A nanobody aimed at this site on the DUF7674 domain-containing protein of Deminuibacter soli faces a mixed chemical problem. The largely helical surface sets hydrophobic side chains, which favor burial, beside amides and charged groups, which are costly to bury without a polar partner. Every structure and outcome here is computed, with no experimental confirmation.

Target: MNQYEVPALLADELPAIGAELKMVKSFGNVLGSVRIFTEYTNKMVAIHQLEMVKHCMCLAEQLYVKGNNLTRNAIENVFVYAISSMRCCCSKGEWQHIQSQMPVTLHSLYVQQVLKSGL

Starting nanobody: QVQLVESGGGLVQSGDSLRLSCTASGRTSSLFIMGWYRQAPGKRRELVADIIKDVNKDYADSVKGRFTISRDNTKDTVYLQMNSLKPEDTAVYYCNAVALPFFKDYWGKGTQVTVSS

A model of the two together, with the target as the first chain:
């Protein structure tokens, strides 16, 4: 999956951010696209759209598994890192539910980041 | 709440170098992305460079190879090293920071960079 296929996949699967994804003008559109995707995912957490959050996490898993090193780096260092920051904004039960819905690879990355941060 | 203070702007000649600095203060532990934008008269504000988690760097095509972004988390400071400056680099340069979890933007007041031919 090349750097232009990432924004195309996200726009197809998440029409709500499609226009914004098409306007990403710079450099390795992967990082910019993953930032837009991650911000959307965190907004869905904030408004308790947990079915959409699950969909977004499944998309992030697909991008990580099928992507190149640039995409895997973006999913780990942008998506997983930023979605884990929503822990402070969720009830204990809601966060446990979100964690339980993480696909295997994302969950492994999340756990590694938690152990590294001491949280 | 975060405050950003830029420094290092000025008037230089074409081919010169400048180093911009931006120091963050306040609740800086949540800062995720730091970067630089610029706005020339009559133009839209454009991204120059940003850095995510001090690792992932992006640059505008017009500055690639000439400008370098770096970040010192011990000082909550981001730098823009601007080499081989051209008159078209003349603009107000704004520091930007993005805080988690809600991707809130913070902006500095800007610093003028003027490149004479």
């Amino acid at each position: 999956m090349n750097q232009y296929e990432v924004p195309a996949l996200l726009a197809d699967e998440l029409p709500a951010i499609g226009a914004e994804l098409k306007m990403v003008k710079s450099f390795g559109n992967v990082l910019g696209s993953v930032r837009i995707f991650t911000e959307y995912t965190n907004k869905m957490v904030a408004i308790h759209q947990l079915e959409m959050v699950k969909h977004c996490m499944c998309l992030a898993e697909q991008l990580y598994v099928k992507g190149n090193n640039l995409t895997r780096n973006a999913i780990e260092n942008v998506f997983v890192y930023a979605i884990s920051s929503m822990r402070c904004c969720c009830s204990k039960g809601e966060w446990q539910h979100i964690q339980s819905q993480m696909p295997v690879t994302l969950h492994s990355l999340y756990v590694q980041q938690v152990l590294k941060s001491g949280l | 709440q975060v405050q950003l203070v830029e420094s290092g702007g000025g008037l230089v000649q074409s081919g010169d170098s400048l180093r911009l600095s931006c120091t963050a203060s306040g609740r800086t532990s949540s800062l995720f992305i730091m970067g630089w934008y610029r706005q020339a008269p009559g133009k839209r504000r454009e991204l120059v460079a940003d850095i995510i988690k001090d690792v992932n760097k992006d640059y505008a095509d017009s500055v690639k190879g000439r400008f370098t972004i770096s970040r010192d988390n011990t000082k909550d400071t981001v730098y823009l090293q601007m080499n081989s400056l051209k008159p078209e680099d003349t603009a107000v340069y704004y520091c930007n920071a993005v805080a988690l979890p809600f991707f809130k933007d913070y902006w500095g007041k800007g610093t003028q960079v003027t490149v004479s031919s």

Numbering is sequential along each chain and follows no antibody scheme. Each round alters the incumbent, the best design so far, usually in its binding loops (CDRs). Substitutions always belong to the binder.

## Round 1: Y59E, V98P, L100I

In CDR3, L100 rests against target Y81, A82 and S85, and V98 grazes target R35; Y59 in CDR2 has no steady partner. The predicted verdict on Y59E, V98P and L100I is a loss. The variant cannot be placed reliably, so contacts offer no explanation, and the starting design stays.

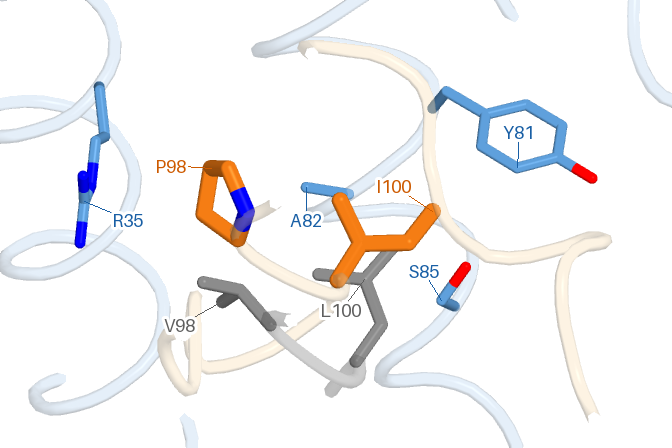
L100I and V98P near target R35, Y81, A82 and S85, with old side chains gray, new ones orange and target residues blue. These views use one predicted model apiece and draw its polar contacts as dashes; the text counts only contacts that most of the models share.

## Round 2: F102L

The ring of CDR3 residue F102 lies against target M86 and C89. With F102L, the modelled grip tightens. Leucine keeps the M86 contact while binder P101 picks up C89, suggesting that a smaller hydrophobe lets the loop settle better. F102L is carried forward.

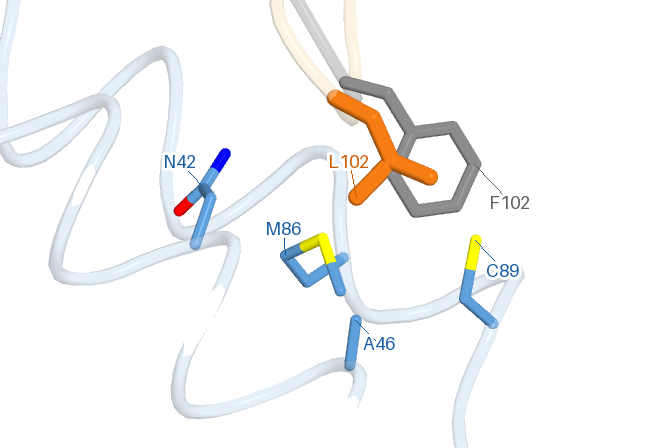
F102L beside target N42, A46, M86 and C89.

## Round 3: I52L, K53R

In CDR2, I52 contacts target L31 and V78, while K53 hydrogen-bonds to target N77 and leans on Y81. I52L with K53R is expected to weaken the complex. L52 only brushes N77 and V78, and R53 keeps Y81 but lacks the hydrogen bond. Binder D58 also loses its bond to target N29. Even conservative substitutions can apparently disturb polar geometry, and neither is kept.

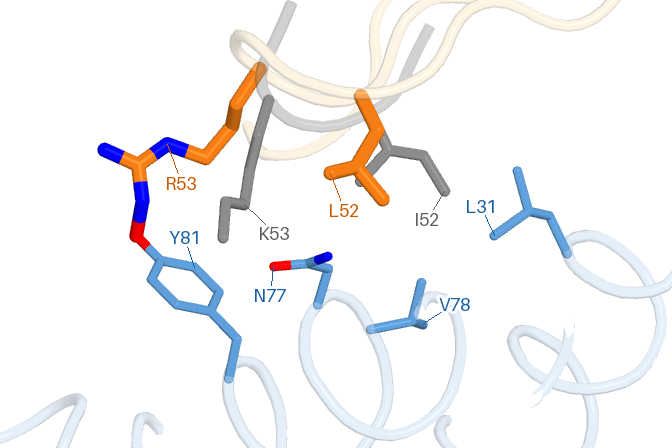
K53R and I52L among target L31, N77, V78 and Y81.

## Round 4: I52L

I52L now comes alone, moving the branch point of the side chain that touches target L31 and V78. Predicted binding drops. No dependable pose emerges, but leucine seems a poorer fit in this version of the loop. Isoleucine stays.

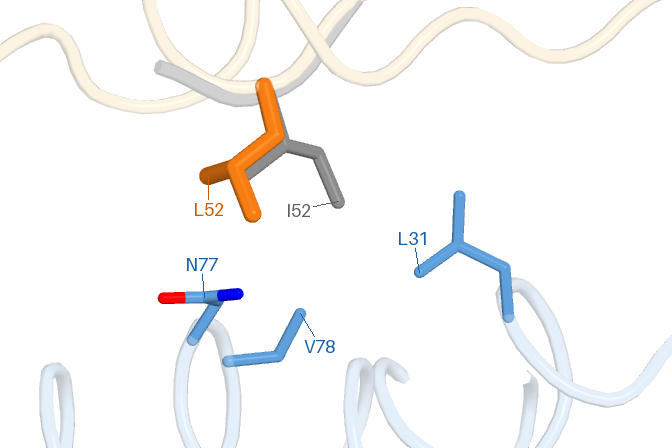
I52L laid onto the earlier design's pose, near target L31, N77 and V78.

## Round 5: K53R, K57A, A99D

Binder K53 engages target N77 and Y81, binder K57 skims target L31, and A99 in CDR3 has no regular contact. For K53R, K57A and A99D together, the computed verdict is a large loss. The binding geometry is uncertain and blame cannot be divided, so the incumbent stands.

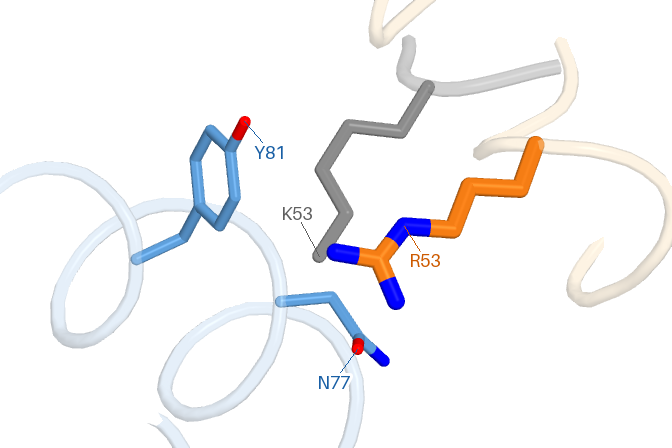
K53R beside target N77 and Y81.

## Round 6: I52L, N56S

CDR2 residues I52 and N56 both touch target L31; the first also meets V78, and the second hydrogen-bonds to N73. With I52L and N56S, the modelled grip tightens greatly.

The pose shifts. S56 keeps the N73 bond, and L52 fits against target L31, N73, N77 and V78. Binder L47 and D50 reach target N29, although CDR1 gives up contacts with target R35, V78 and A82. Since I52L alone does harm, the smaller serine may permit a pose that suits leucine, but N56S is not tested separately. Both are retained.

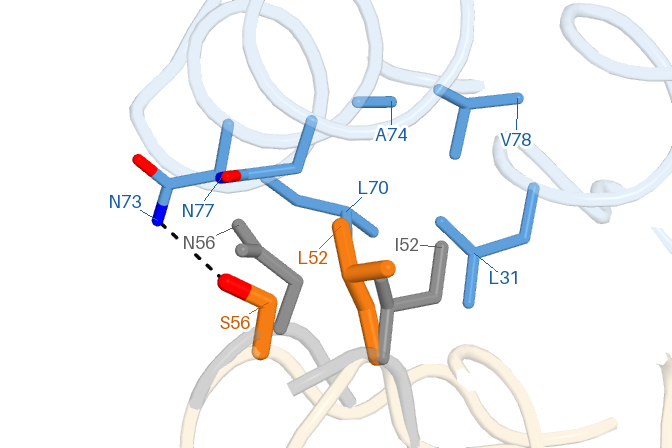
I52L and N56S, with the old binder laid onto the new pose, near target L31, N73, N77 and V78.

## Round 7: F32I, A99D, L100I

F32 in CDR1 touches target Y81. In CDR3, L100 covers target V78 and Y81, and A99 has no steady partner. F32I, A99D and L100I are expected to strengthen the complex.

I100 keeps both contacts, I32 only grazes target N77 and V78, and D99 remains unengaged. The benefit may be indirect, as binder I33, V98 and F103 gain packing against target L31, R35 and N42, respectively, while some other contacts lapse. All three substitutions join the incumbent, including two previously rejected in other company.

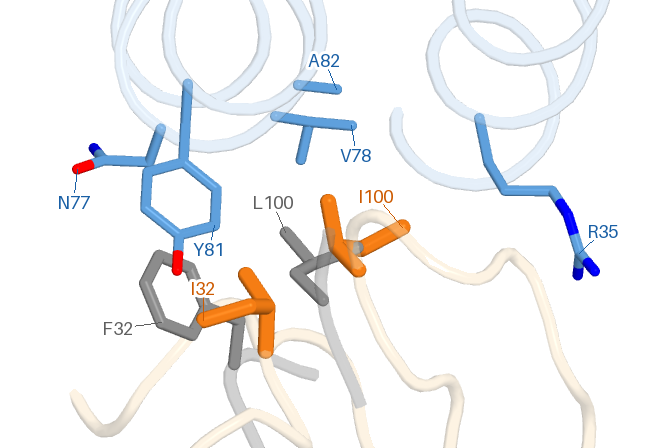
L100I and F32I near target R35, N77, V78, Y81 and A82.

## Round 8: L52Y, D58S

In CDR2, L52 sits against target L31, N73 and N77, and D58 against target L70. With L52Y and D58S, predicted binding drops sharply. Tyrosine may be too bulky here, but there is no reliable pose to show this or to rule out D58S. Both are discarded.

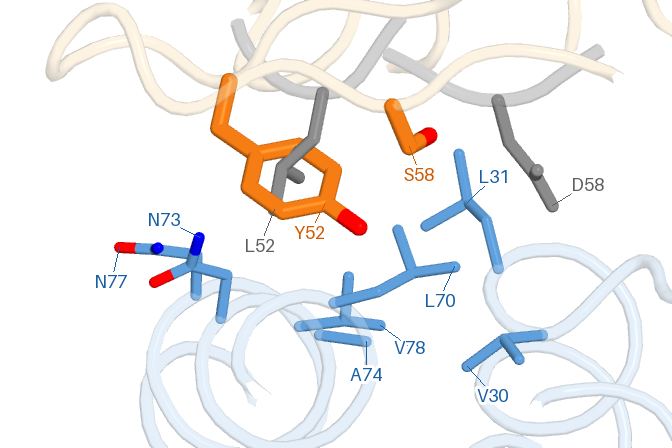
L52Y and D58S near target L31, L70, N73 and N77.

## Round 9: L52I, S56N, I100L

L52I, S56N and I100L restore starting residues. They replace the leucine on target L31, N73 and N77, the serine bonded to N73, and the isoleucine on V78 and Y81. The predicted verdict is a large loss, leaving the incumbent in place. No clear pose forms, though the result fits the idea that binder L52 and S56 work together.

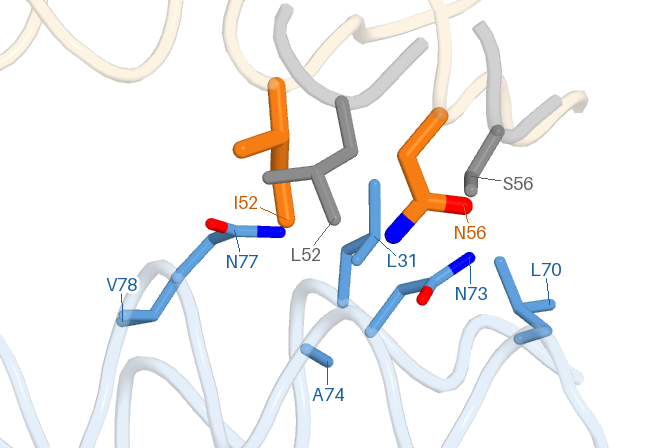
L52I and S56N near target L31, N73, N77 and V78.

## Round 10: S56G, P101L

Binder S56 hydrogen-bonds to target N73, and P101 in CDR3 nestles against target A82 and S85. With S56G and P101L, the modelled grip loosens. Glycine loses the bond and merely skims target L31 and L70, while L101 meets target Y81 instead. Losing either the hydroxyl or proline's rigidity could be responsible, and neither substitution survives.

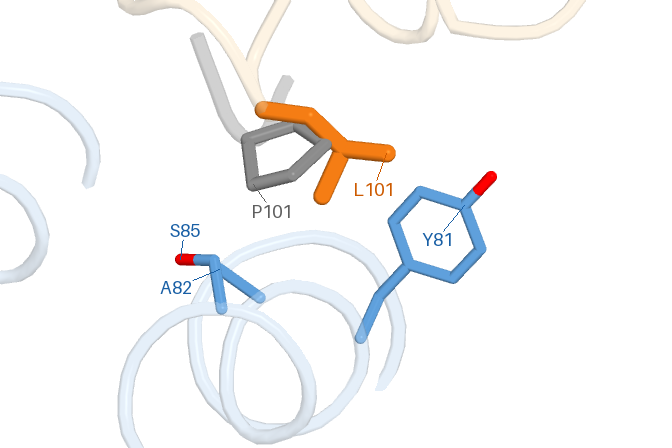
P101L beside target Y81, A82 and S85.

## Round 11: K53R, V55G

In CDR2, K53 touches and hydrogen-bonds to target N77, while V55 makes no lasting contact. K53R with V55G is expected to strengthen the complex.

Neither new residue engages the target steadily. Instead, binder D54 takes over the N77 bond, and binder I32 and I33 gain target Y81 and V78, respectively. Glycine's backbone freedom may help the turn present D54, though its effect is not isolated. Both substitutions go forward.

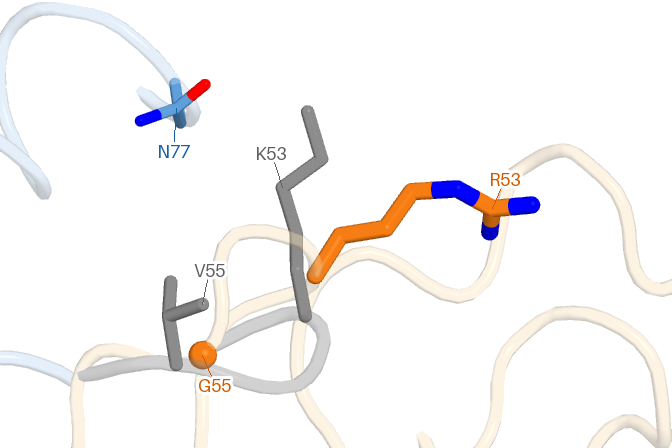
K53R and V55G near target N77.

## Round 12: D54Y, D105Q

Binder D54 bonds to target N77, and D105 in CDR3 forms a salt bridge with target R35. With D54Y and D105Q, computed binding falls steeply. The variant has no trustworthy pose, but removing two paired carboxylates is a plausible cause. The incumbent remains.

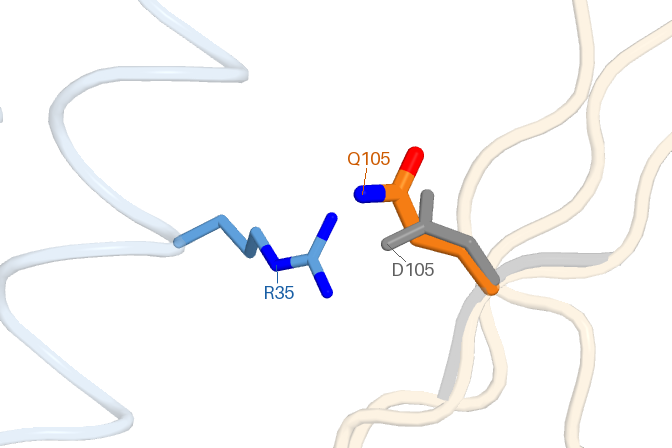
D105Q laid onto the earlier design's pose, beside target R35.

## Round 13: D54G, D105N

D54G removes the side chain bonded to target N77, and D105N turns the partner of target R35 into a neutral amide of similar size. The predicted verdict is a large loss. G54 has no steady contact, N105 only brushes target L31, and binder F103 loses its backbone hydrogen bond to R35. Shape may be no substitute for charge at 105, although D54G confounds the comparison. Both are dropped.

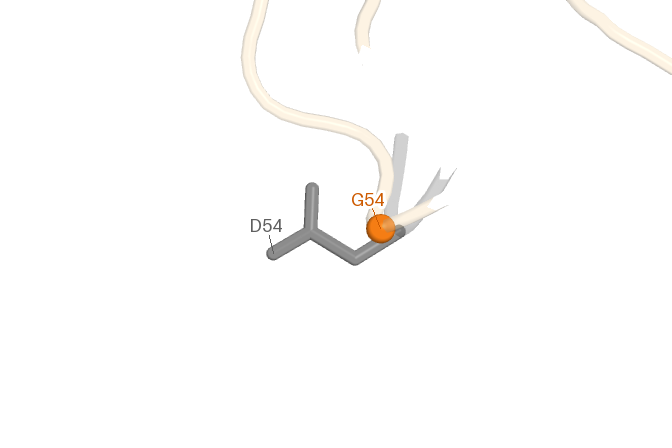
D54G, with the old binder laid onto the new pose and no target residue close enough to draw.

## Round 14: D105T

D105T alone replaces the carboxylate paired with target R35 by a short, neutral side chain. The modelled grip loosens greatly. The pose is unresolved, but this time the damage traces to one position, most likely through the missing salt bridge. D105 stays.

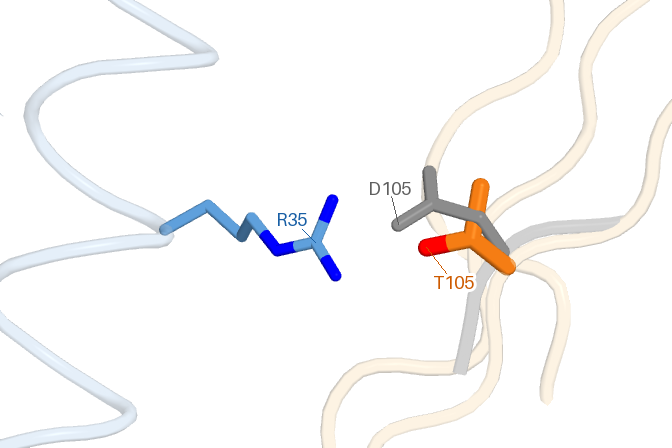
D105T laid onto the earlier design's pose, beside target R35.

## Round 15: D50E, S56K

In CDR2, D50 hydrogen-bonds to target N29 and touches L31, while S56 bonds to target N73. D50E with S56K is expected to weaken the complex severely. E50 still touches L31, and K56 lies along target L70 and N73, but both hydrogen bonds disappear. The longer side chains probably overshoot their partners, and neither is adopted.

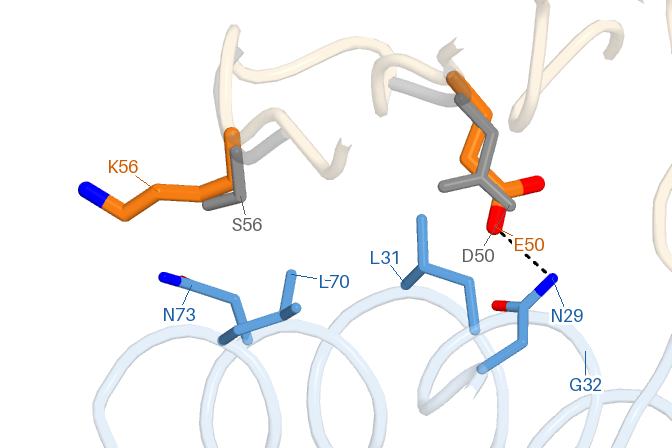
D50E and S56K among target N29, L31, L70 and N73.

## Round 16: L52I, G55V

Binder L52 contacts target L31, N73 and A74, while nearby G55 in CDR2 has no steady partner. With L52I and G55V, predicted binding drops sharply, and the incumbent holds. I52 trades N73 for target N77, V55 stays unengaged, and binder D54 loses its N77 bond. This supports, without proving, a role for glycine in positioning its neighbor.

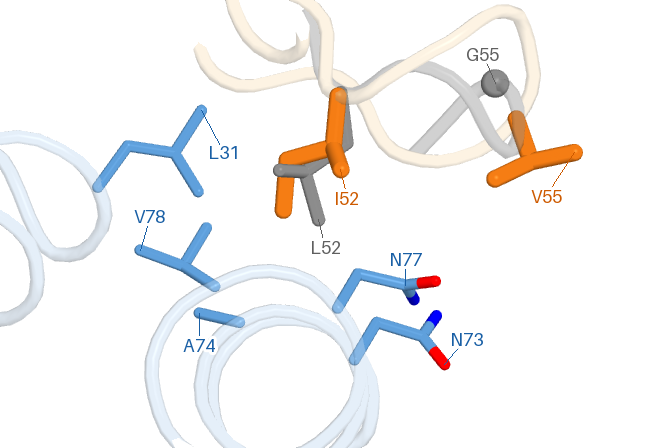
L52I and G55V near target L31, N73, A74, N77 and V78.

## What the target asks of a binder

The best design comes from round 11 and is predicted to bind far better than the start. It carries F32I, I52L, K53R, V55G, N56S, A99D, L100I and F102L.

Final nanobody: QVQLVESGGGLVQSGDSLRLSCTASGRTSSLIIMGWYRQAPGKRRELVADILRDGSKDYADSVKGRFTISRDNTKDTVYLQMNSLKPEDTAVYYCNAVDIPLFKDYWGKGTQVTVSS

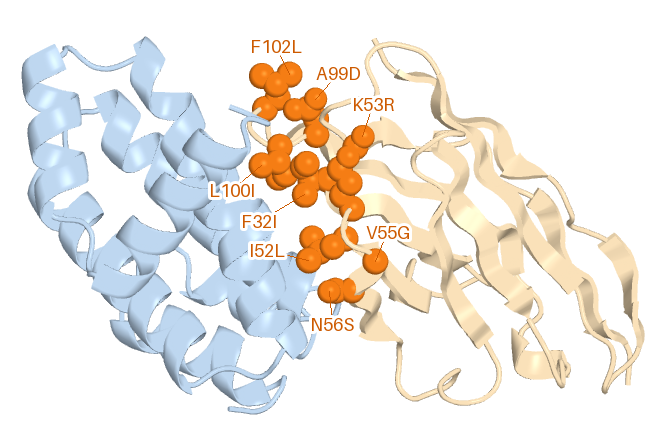
The final complex, with the target pale blue, the binder pale orange and side chains that differ from the start as orange spheres.

The predictions favor moderately sized hydrophobes across the helices: binder I32, I33 and I100 over target L31, V78, Y81 and A82, and binder P101 against target A82 and S85. The ring of binder F103 lies along target T38, E39 and N42, and its backbone bonds to R35. At binder position 52, leucine is favored against target L31, N73 and A74 when serine accompanies it at 56.

Around this packing, the predictions favor short polar side chains. The clearest case is a negative charge at binder 105, opposite target R35. Binder D50, D54 and S56 hydrogen-bond to target N29, N77 and N73, respectively, with binder G55 probably helping the turn, though this evidence comes from combined substitutions. Framework residue D61 adds an untested bond to target Y4.

The modelled results argue against neutralizing D105 and, less directly, against an aromatic ring at 52, longer side chains at 50 and 56, or giving up D54, G55 or P101.